Biochemist: Which surface of the target does this binder cover? The target is a MULE transposase domain-containing protein from Bdelloidea, and the design is a 64-residue minibinder.

Target: MLIFASSEQLDILQSCDDFLVDGTFKVVPEIFYQLYVVHAIYRGHVVPVIYSLLSRKNSDTYQRLINEIVEFAPCWFPGSILLDFEKACINVYDSSFVNISLSGCYFHFRQNLHRQLQALGYQNRYQEDIKFAHNINKIAALAFIPPCDVLQAYSRLALDLDDDYQDILNYFEDTYKNLMDKL

Starting design: RHLTINDAQLTEGRRRAREARRRAGRSPNPSPDEAMEDLFVALGEIAAEENGVTDDVTVTVQLP

Folding the sequences together gives this model.
Amino acid sequence: MLIFASSEQLDILQSCDDFLVDGTFKVVPEIFYQLYVVHAIYRGHVVPVIYSLLSRKNSDTYQRLINEIVEFAPCWFPGSILLDFEKACINVYDSSFVNISLSGCYFHFRQNLHRQLQALGYQNRYQEDIKFAHNINKIAALAFIPPCDVLQAYSRLALDLDDDYQDILNYFEDTYKNLMDKL
Amino acid sequence: RHLTINDAQLTEGRRRAREARRRAGRSPNPSPDEAMEDLFVALGEIAAEENGVTDDVTVTVQLP
Repeated sequence: MLIFASSEQLDILQSCDDFLVDGTFKVVPEIFYQLYVVHAIYRGHVVPVIYSLLSRKNSDTYQRLINEIVEFAPCWFPGSILLDFEKACINVYDSSFVNISLSGCYFHFRQNLHRQLQALGYQNRYQEDIKFAHNINKIAALAFIPPCDVLQAYSRLALDLDDDYQDILNYFEDTYKNLMDKL
Repeated sequence: RHLTINDAQLTEGRRRAREARRRAGRSPNPSPDEAMEDLFVALGEIAAEENGVTDDVTVTVQLP
């Protein structure tokens, strides 16, 4: 992996309590998988403070990244991280920092849900069928429900939806249930 | 390993970032965030070529 930081970025990293992490697919060298960016929330702005090129999307890679950042920035004590609903990333941050608050980013959740619709072949139906789109938006809305209530809401929604939505509901359950089990 | 990026590598990284953006048919005027992302991808390419970076090797690059 490659990790890029400046002294100014590390100073901002160590002075903030709230963070957002984001991984993107870019045109990268053939040995890298993603550009992974740590952002600090500074005075209501999202400021990039660490850029990294990661070779894999797994717990070991994220753990190596965190270990290196802590070496360069030993005063980094994040109070909260807004992250993608990725199990490996959630597990590593939860185990690496004491009393950290982890939250799922709704924007990333909707992007991932939309990508899943494309992968399952539902892109055209989502765009053209108002009822289908409305029911997909009901599933997306479960991300706003408090964790203690989400299983009940999911169960009622799953009973109301026909079998056409089952693979999408399975995706939500796998994605959101893993986050709930950690939080 | 710890590497320091020099001015020549930054200049080449910026050149490669502009060229990659042009070849992809994207707008020639990136946002500040897009420009930094494109630069770090290009610097990653340069570092891999010069230092033989592999999956299991961690390289930390300090910026000026």

Structural biologist: It covers the target's first strand and a neighboring, largely hydrophobic patch. The binder's second strand pairs with that strand, while its second helix lies across target Leu2, Phe4, Pro29 and Tyr51. All structures and changes in binding here are predicted, not measured.

Biochemist: How does Phe40Trp, in that helix, change binding?

Structural biologist: It erodes predicted binding. Phe40 rests against target Phe4 and Tyr51, whereas the tryptophan variant cannot be placed reliably on the target. The larger ring may not fit, and the starting design stays.

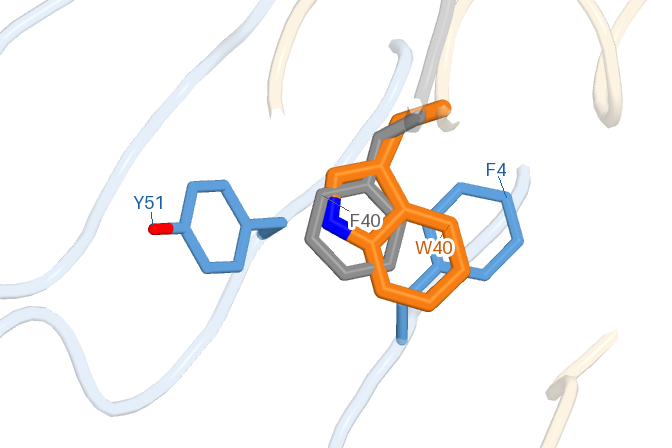
Binder Phe40Trp beside target Phe4 and Tyr51, with the old side chain gray, the new one orange and target residues blue. Throughout, dashed lines are the polar contacts of just the one model drawn; the discussion ignores those that don't recur across predictions.

Biochemist: Does Thr60Ile, in the binder's second strand, lose or gain affinity?

Structural biologist: Neither, by prediction. Both side chains lie against target Phe72, and the extra hydrophobicity brings no evident benefit, so threonine stays.

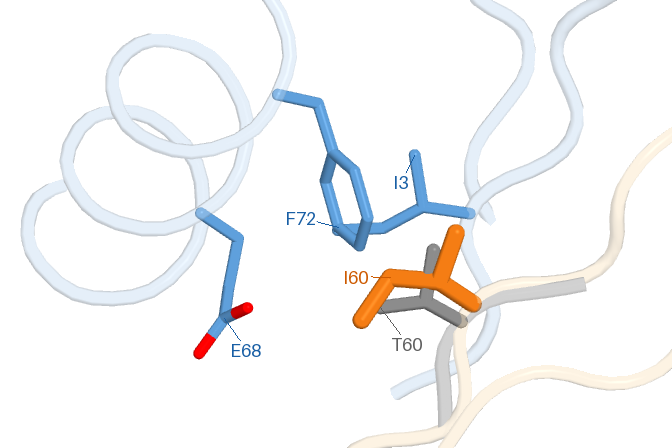
Binder Thr60Ile with target Ile3, Glu68 and Phe72.

Biochemist: Is Gly44Met, in the second helix, an improvement or a regression?

Structural biologist: A predicted regression, so it is dropped. Gly44 only grazes target Leu2, Phe4, Phe32 and Leu53, and with methionine no dependable bound arrangement emerges. Having no side chain here probably lets the helix sit close.

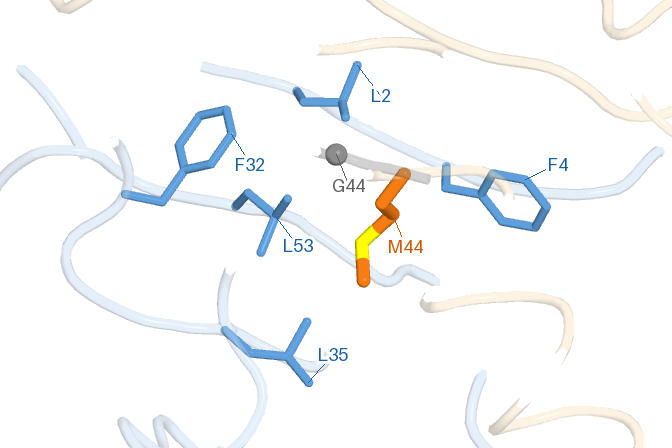
Binder Gly44Met with target Leu2, Phe4, Phe32, Leu35 and Leu53.

Biochemist: How does Phe40Ile alter the interaction?

Structural biologist: The modelled interaction is greatly enhanced, making this the best design so far. Isoleucine meets the same target residues, Phe4 and Tyr51, so the contacts alone don't explain it. Together with the tryptophan result, it suggests that a compact hydrophobic group fits between these rings and the helix better than a bulky aromatic.

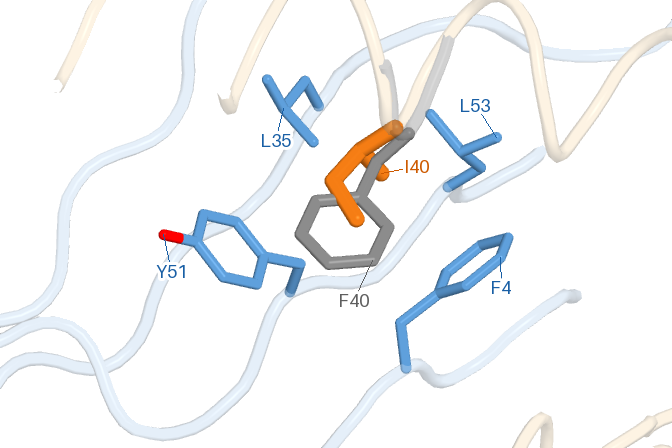
Binder Phe40Ile with target Phe4, Leu35, Tyr51 and Leu53.

Biochemist: With Ile40 carried forward, what does Asp55Ala do?

Structural biologist: It leaves predicted binding about as is and isn't kept. This residue, in the loop before the binder's second strand, trades a salt bridge with target Arg56 for a backbone hydrogen bond to target Ser55. Binder Gln62 also gains a hydrogen bond to the backbone of target Ala5. The salt bridge seems dispensable, or its loss is offset.

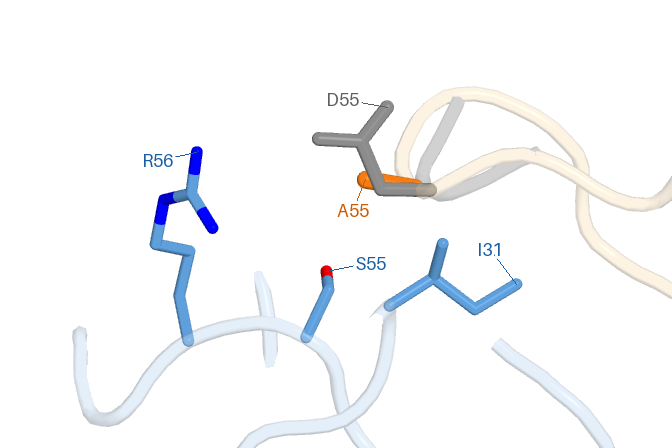
Binder Asp55Ala with target Ile31, Ser55 and Arg56.

Biochemist: Does Leu43Tyr gain or lose affinity against the best design so far?

Structural biologist: It loses predicted affinity, so leucine stays. Either residue reaches from the helix to target Phe4, and the variant even adds packing of binder Glu37, Ile40 and Leu63 against target Lys26, Leu53 and Tyr51, respectively. These contacts don't account for the loss.

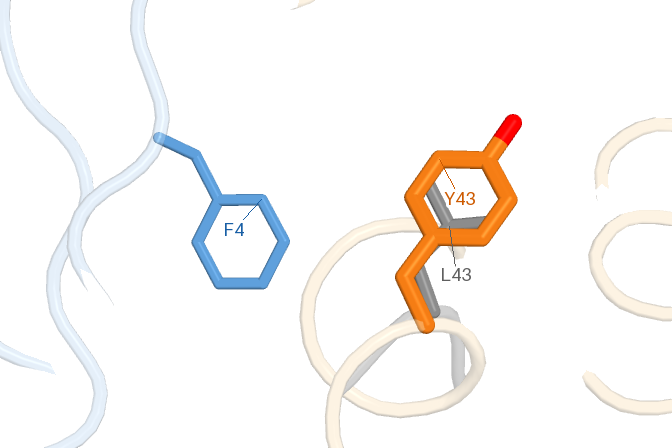
Binder Leu43Tyr with target Phe4.

Biochemist: Is Val61Arg, in the strand, a step forward or back?

Structural biologist: A large step back in computed binding, and it is discarded. Valine presses on target Phe4 while its backbone hydrogen-bonds with target Ile3 and Ala5. Arginine loses all that and merely brushes target Ala5, Ser6 and Ser7. Binder Val53 also leaves target Leu2, though binder Ile40 gains target Leu53. A long, charged side chain at this hydrophobic spot probably disrupts the strand pairing.

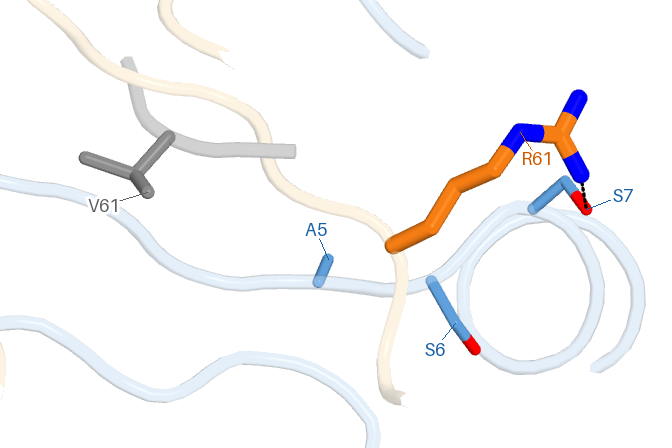
Binder Val61Arg with target Ala5, Ser6 and Ser7, the old binder superimposed on the new pose.

Biochemist: How does Val59Gly, in the same strand, affect the interaction?

Structural biologist: The predicted interaction is diminished, so valine remains. The backbone hydrogen bonds with target Met1 and Ile3 survive, but packing against target Leu2 disappears. Glycine's flexibility may also make the strand costlier to order.

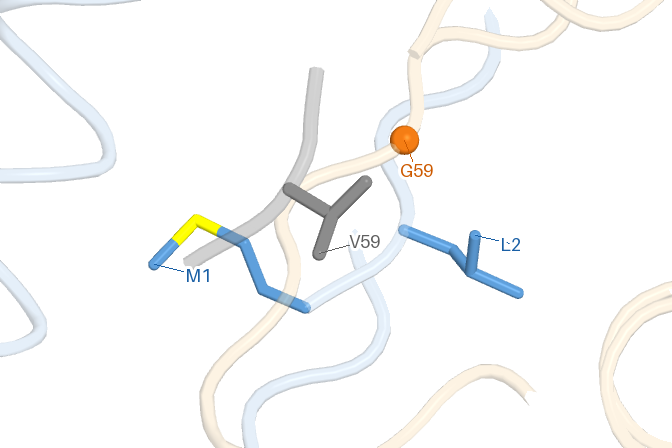
Binder Val59Gly with target Met1 and Leu2.

Biochemist: What does Asp55Phe do to binding?

Structural biologist: It erodes computed binding and is set aside. The salt bridge to target Arg56 gives way to a backbone hydrogen bond with target Met1 and packing against target Ile31, Phe32, Leu54 and Ser55. Meanwhile, binder Val53 loses target Leu2. Since alanine gives up the salt bridge without penalty, the likelier cause is the bulky ring rearranging the loop.

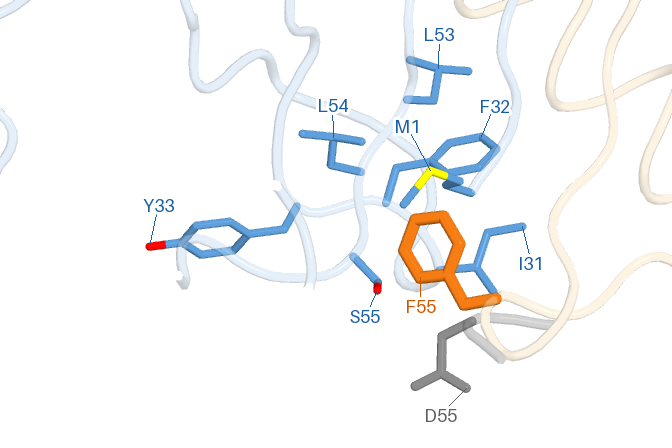
Binder Asp55Phe among target residues including Met1, Ile31, Phe32, Leu54 and Ser55.

Biochemist: Does affinity rise or fall with Leu63His, just past the binder's strand?

Structural biologist: It is predicted to fall sharply, so leucine is retained. Leucine nestles against target Phe4, Ala5 and Ser6. Histidine keeps the backbone hydrogen bond with Ala5 but packs only against Ser6, and binder Gln62 loses its hydrogen bond to target Ser7. The polar ring appears to cover this patch poorly.

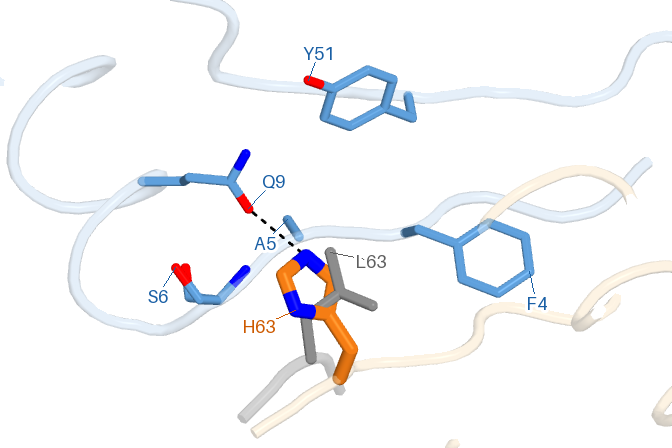
Binder Leu63His with target Phe4, Ala5, Ser6, Gln9 and Tyr51.

Biochemist: Is Val41Leu an improvement or a regression?

Structural biologist: Neither; it is predicted to perform on par and isn't adopted. This helix residue shifts from target Val28 and Pro29 to target Val27, while binder Ile40 and Asp55 pick up target Leu53 and Ser55, respectively. It looks like an even trade.

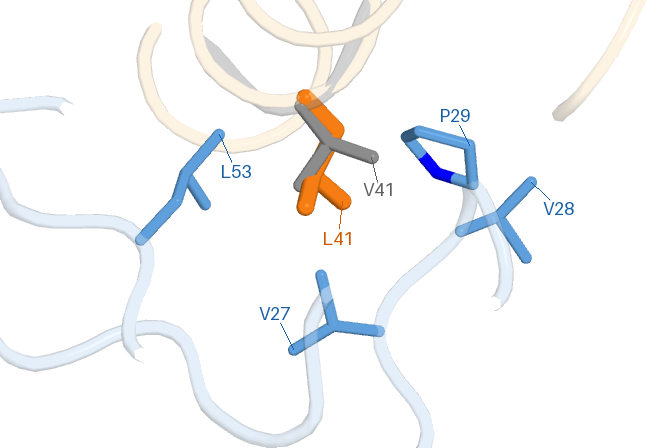
Binder Val41Leu with target Val27, Val28, Pro29 and Leu53.

Biochemist: How does Thr58Asn, in the strand, alter the interaction?

Structural biologist: It leaves the modelled interaction essentially unaltered, so threonine stays. Both residues touch target Met1 and Glu68 and hydrogen-bond to target Arg64. Asparagine adds a hydrogen bond to that glutamate, which may do little more than replace bonds to water.

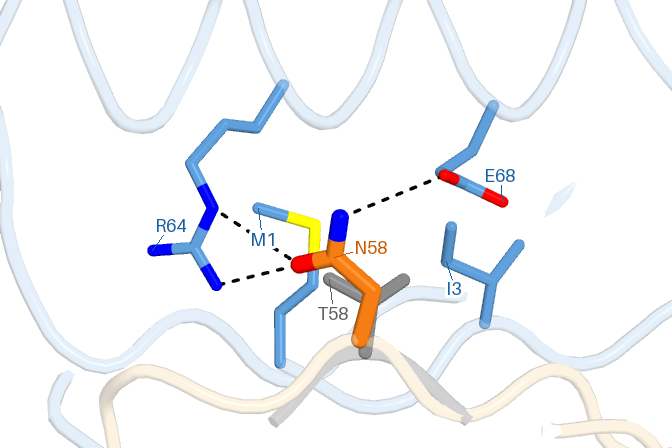
Binder Thr58Asn with target Met1, Ile3, Arg64 and Glu68.

Biochemist: How does Ala48Ile, in the second helix, change binding?

Structural biologist: It boosts predicted binding, giving a new best design so far. Alanine scarcely reaches target Ile31, whereas isoleucine settles against target Pro29, Ile31 and Phe32. Binder Glu37 also gains packing against target Lys26. The larger side chain probably fills unused space beside this hydrophobic target loop.

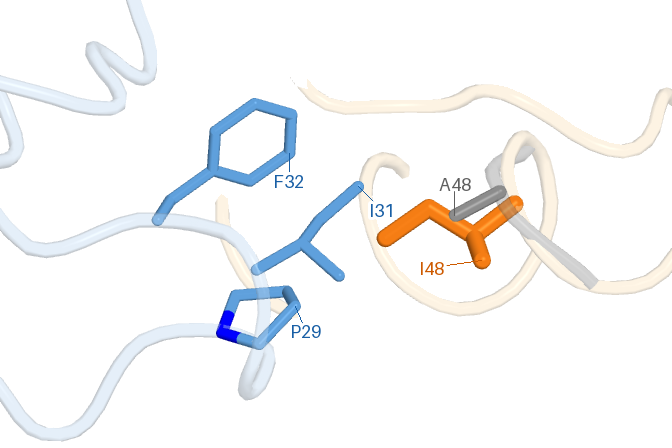
Binder Ala48Ile with target Pro29, Ile31 and Phe32.

Biochemist: With Ile40 and Ile48 both in the binder, does Met36Glu lose or gain affinity?

Structural biologist: Neither gain nor loss is expected, and methionine stays. Both side chains extend from the helix onto target Tyr51. Glutamate's methylene groups may supply enough of the same contact.

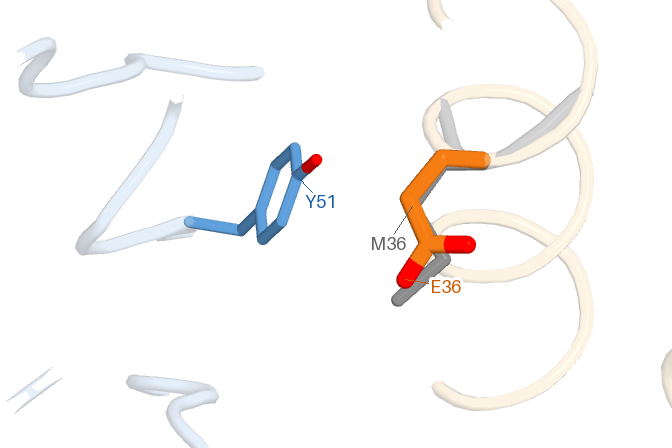
Binder Met36Glu with target Tyr51, the old binder superimposed on the new pose.

Biochemist: Is Leu63Thr better or worse than the best design so far?

Structural biologist: Far worse in predicted binding, so it is dropped. Threonine retains contact with target Phe4 and the backbone hydrogen bond with target Ala5, but stops packing against Ala5 and Ser6. Binder Thr60 also loses target Ile3. As with histidine, partial coverage of this patch seems insufficient.

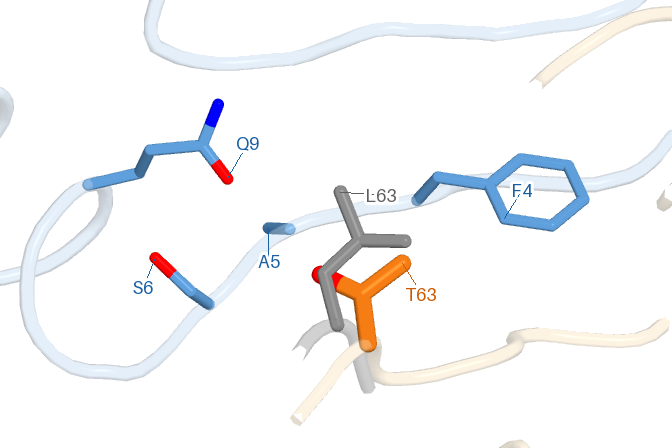
Binder Leu63Thr with target Phe4, Ala5, Ser6 and Gln9.

Biochemist: What does Val61Gly do to the interaction?

Structural biologist: The computed interaction is diminished, and valine is kept. Glycine preserves the backbone hydrogen bonds with target Ile3 and Ala5 but cannot pack against target Phe4. Binder Ile5 now touches that ring, apparently without compensating. Like arginine, glycine points to a need for hydrophobic packing here.

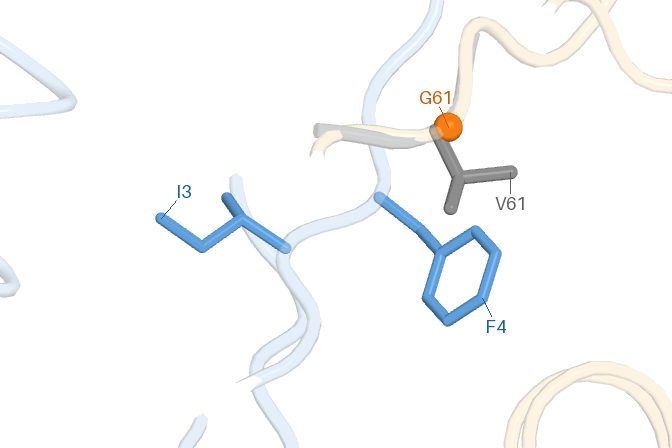
Binder Val61Gly with target Ile3 and Phe4.

Biochemist: Which design is best overall?

Structural biologist: Phe40Ile+Ala48Ile. It is predicted to bind far better than the starting design, and its interface is modelled with confidence.

Its sequence is: RHLTINDAQLTEGRRRAREARRRAGRSPNPSPDEAMEDLIVALGEIAIEENGVTDDVTVTVQLP

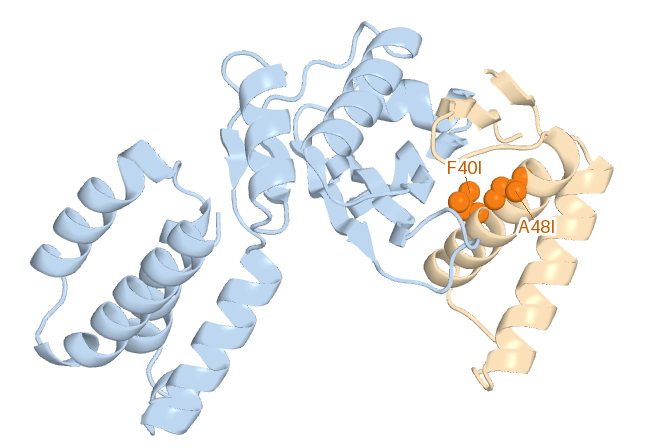
The whole final complex, with the target pale blue, the binder pale orange and the side chains of Phe40Ile+Ala48Ile as orange spheres.

Biochemist: What does this target want from a binder?

Structural biologist: The predictions favor a strand paired with target Met1, Ile3 and Ala5, backed by aliphatic side chains: binder Val59 on target Leu2, binder Val61 on target Phe4, and binder Leu63 across target Phe4 to Ser6. On the binder's helix, they favor compact Ile40 and Leu43 against target Phe4, tiny Gly44, and Ile48 reaching the target's hydrophobic loop. Binder positions 36, 41, 58 and 60 tolerate the replacements tried.

They disfavor aromatic bulk at binder positions 40, 43 and 55, a long side chain at 44, glycine at 59 or 61, arginine at 61, and histidine or threonine at 63. Overall, they favor hydrophobic side chains sized to their sites over simply adding contacts.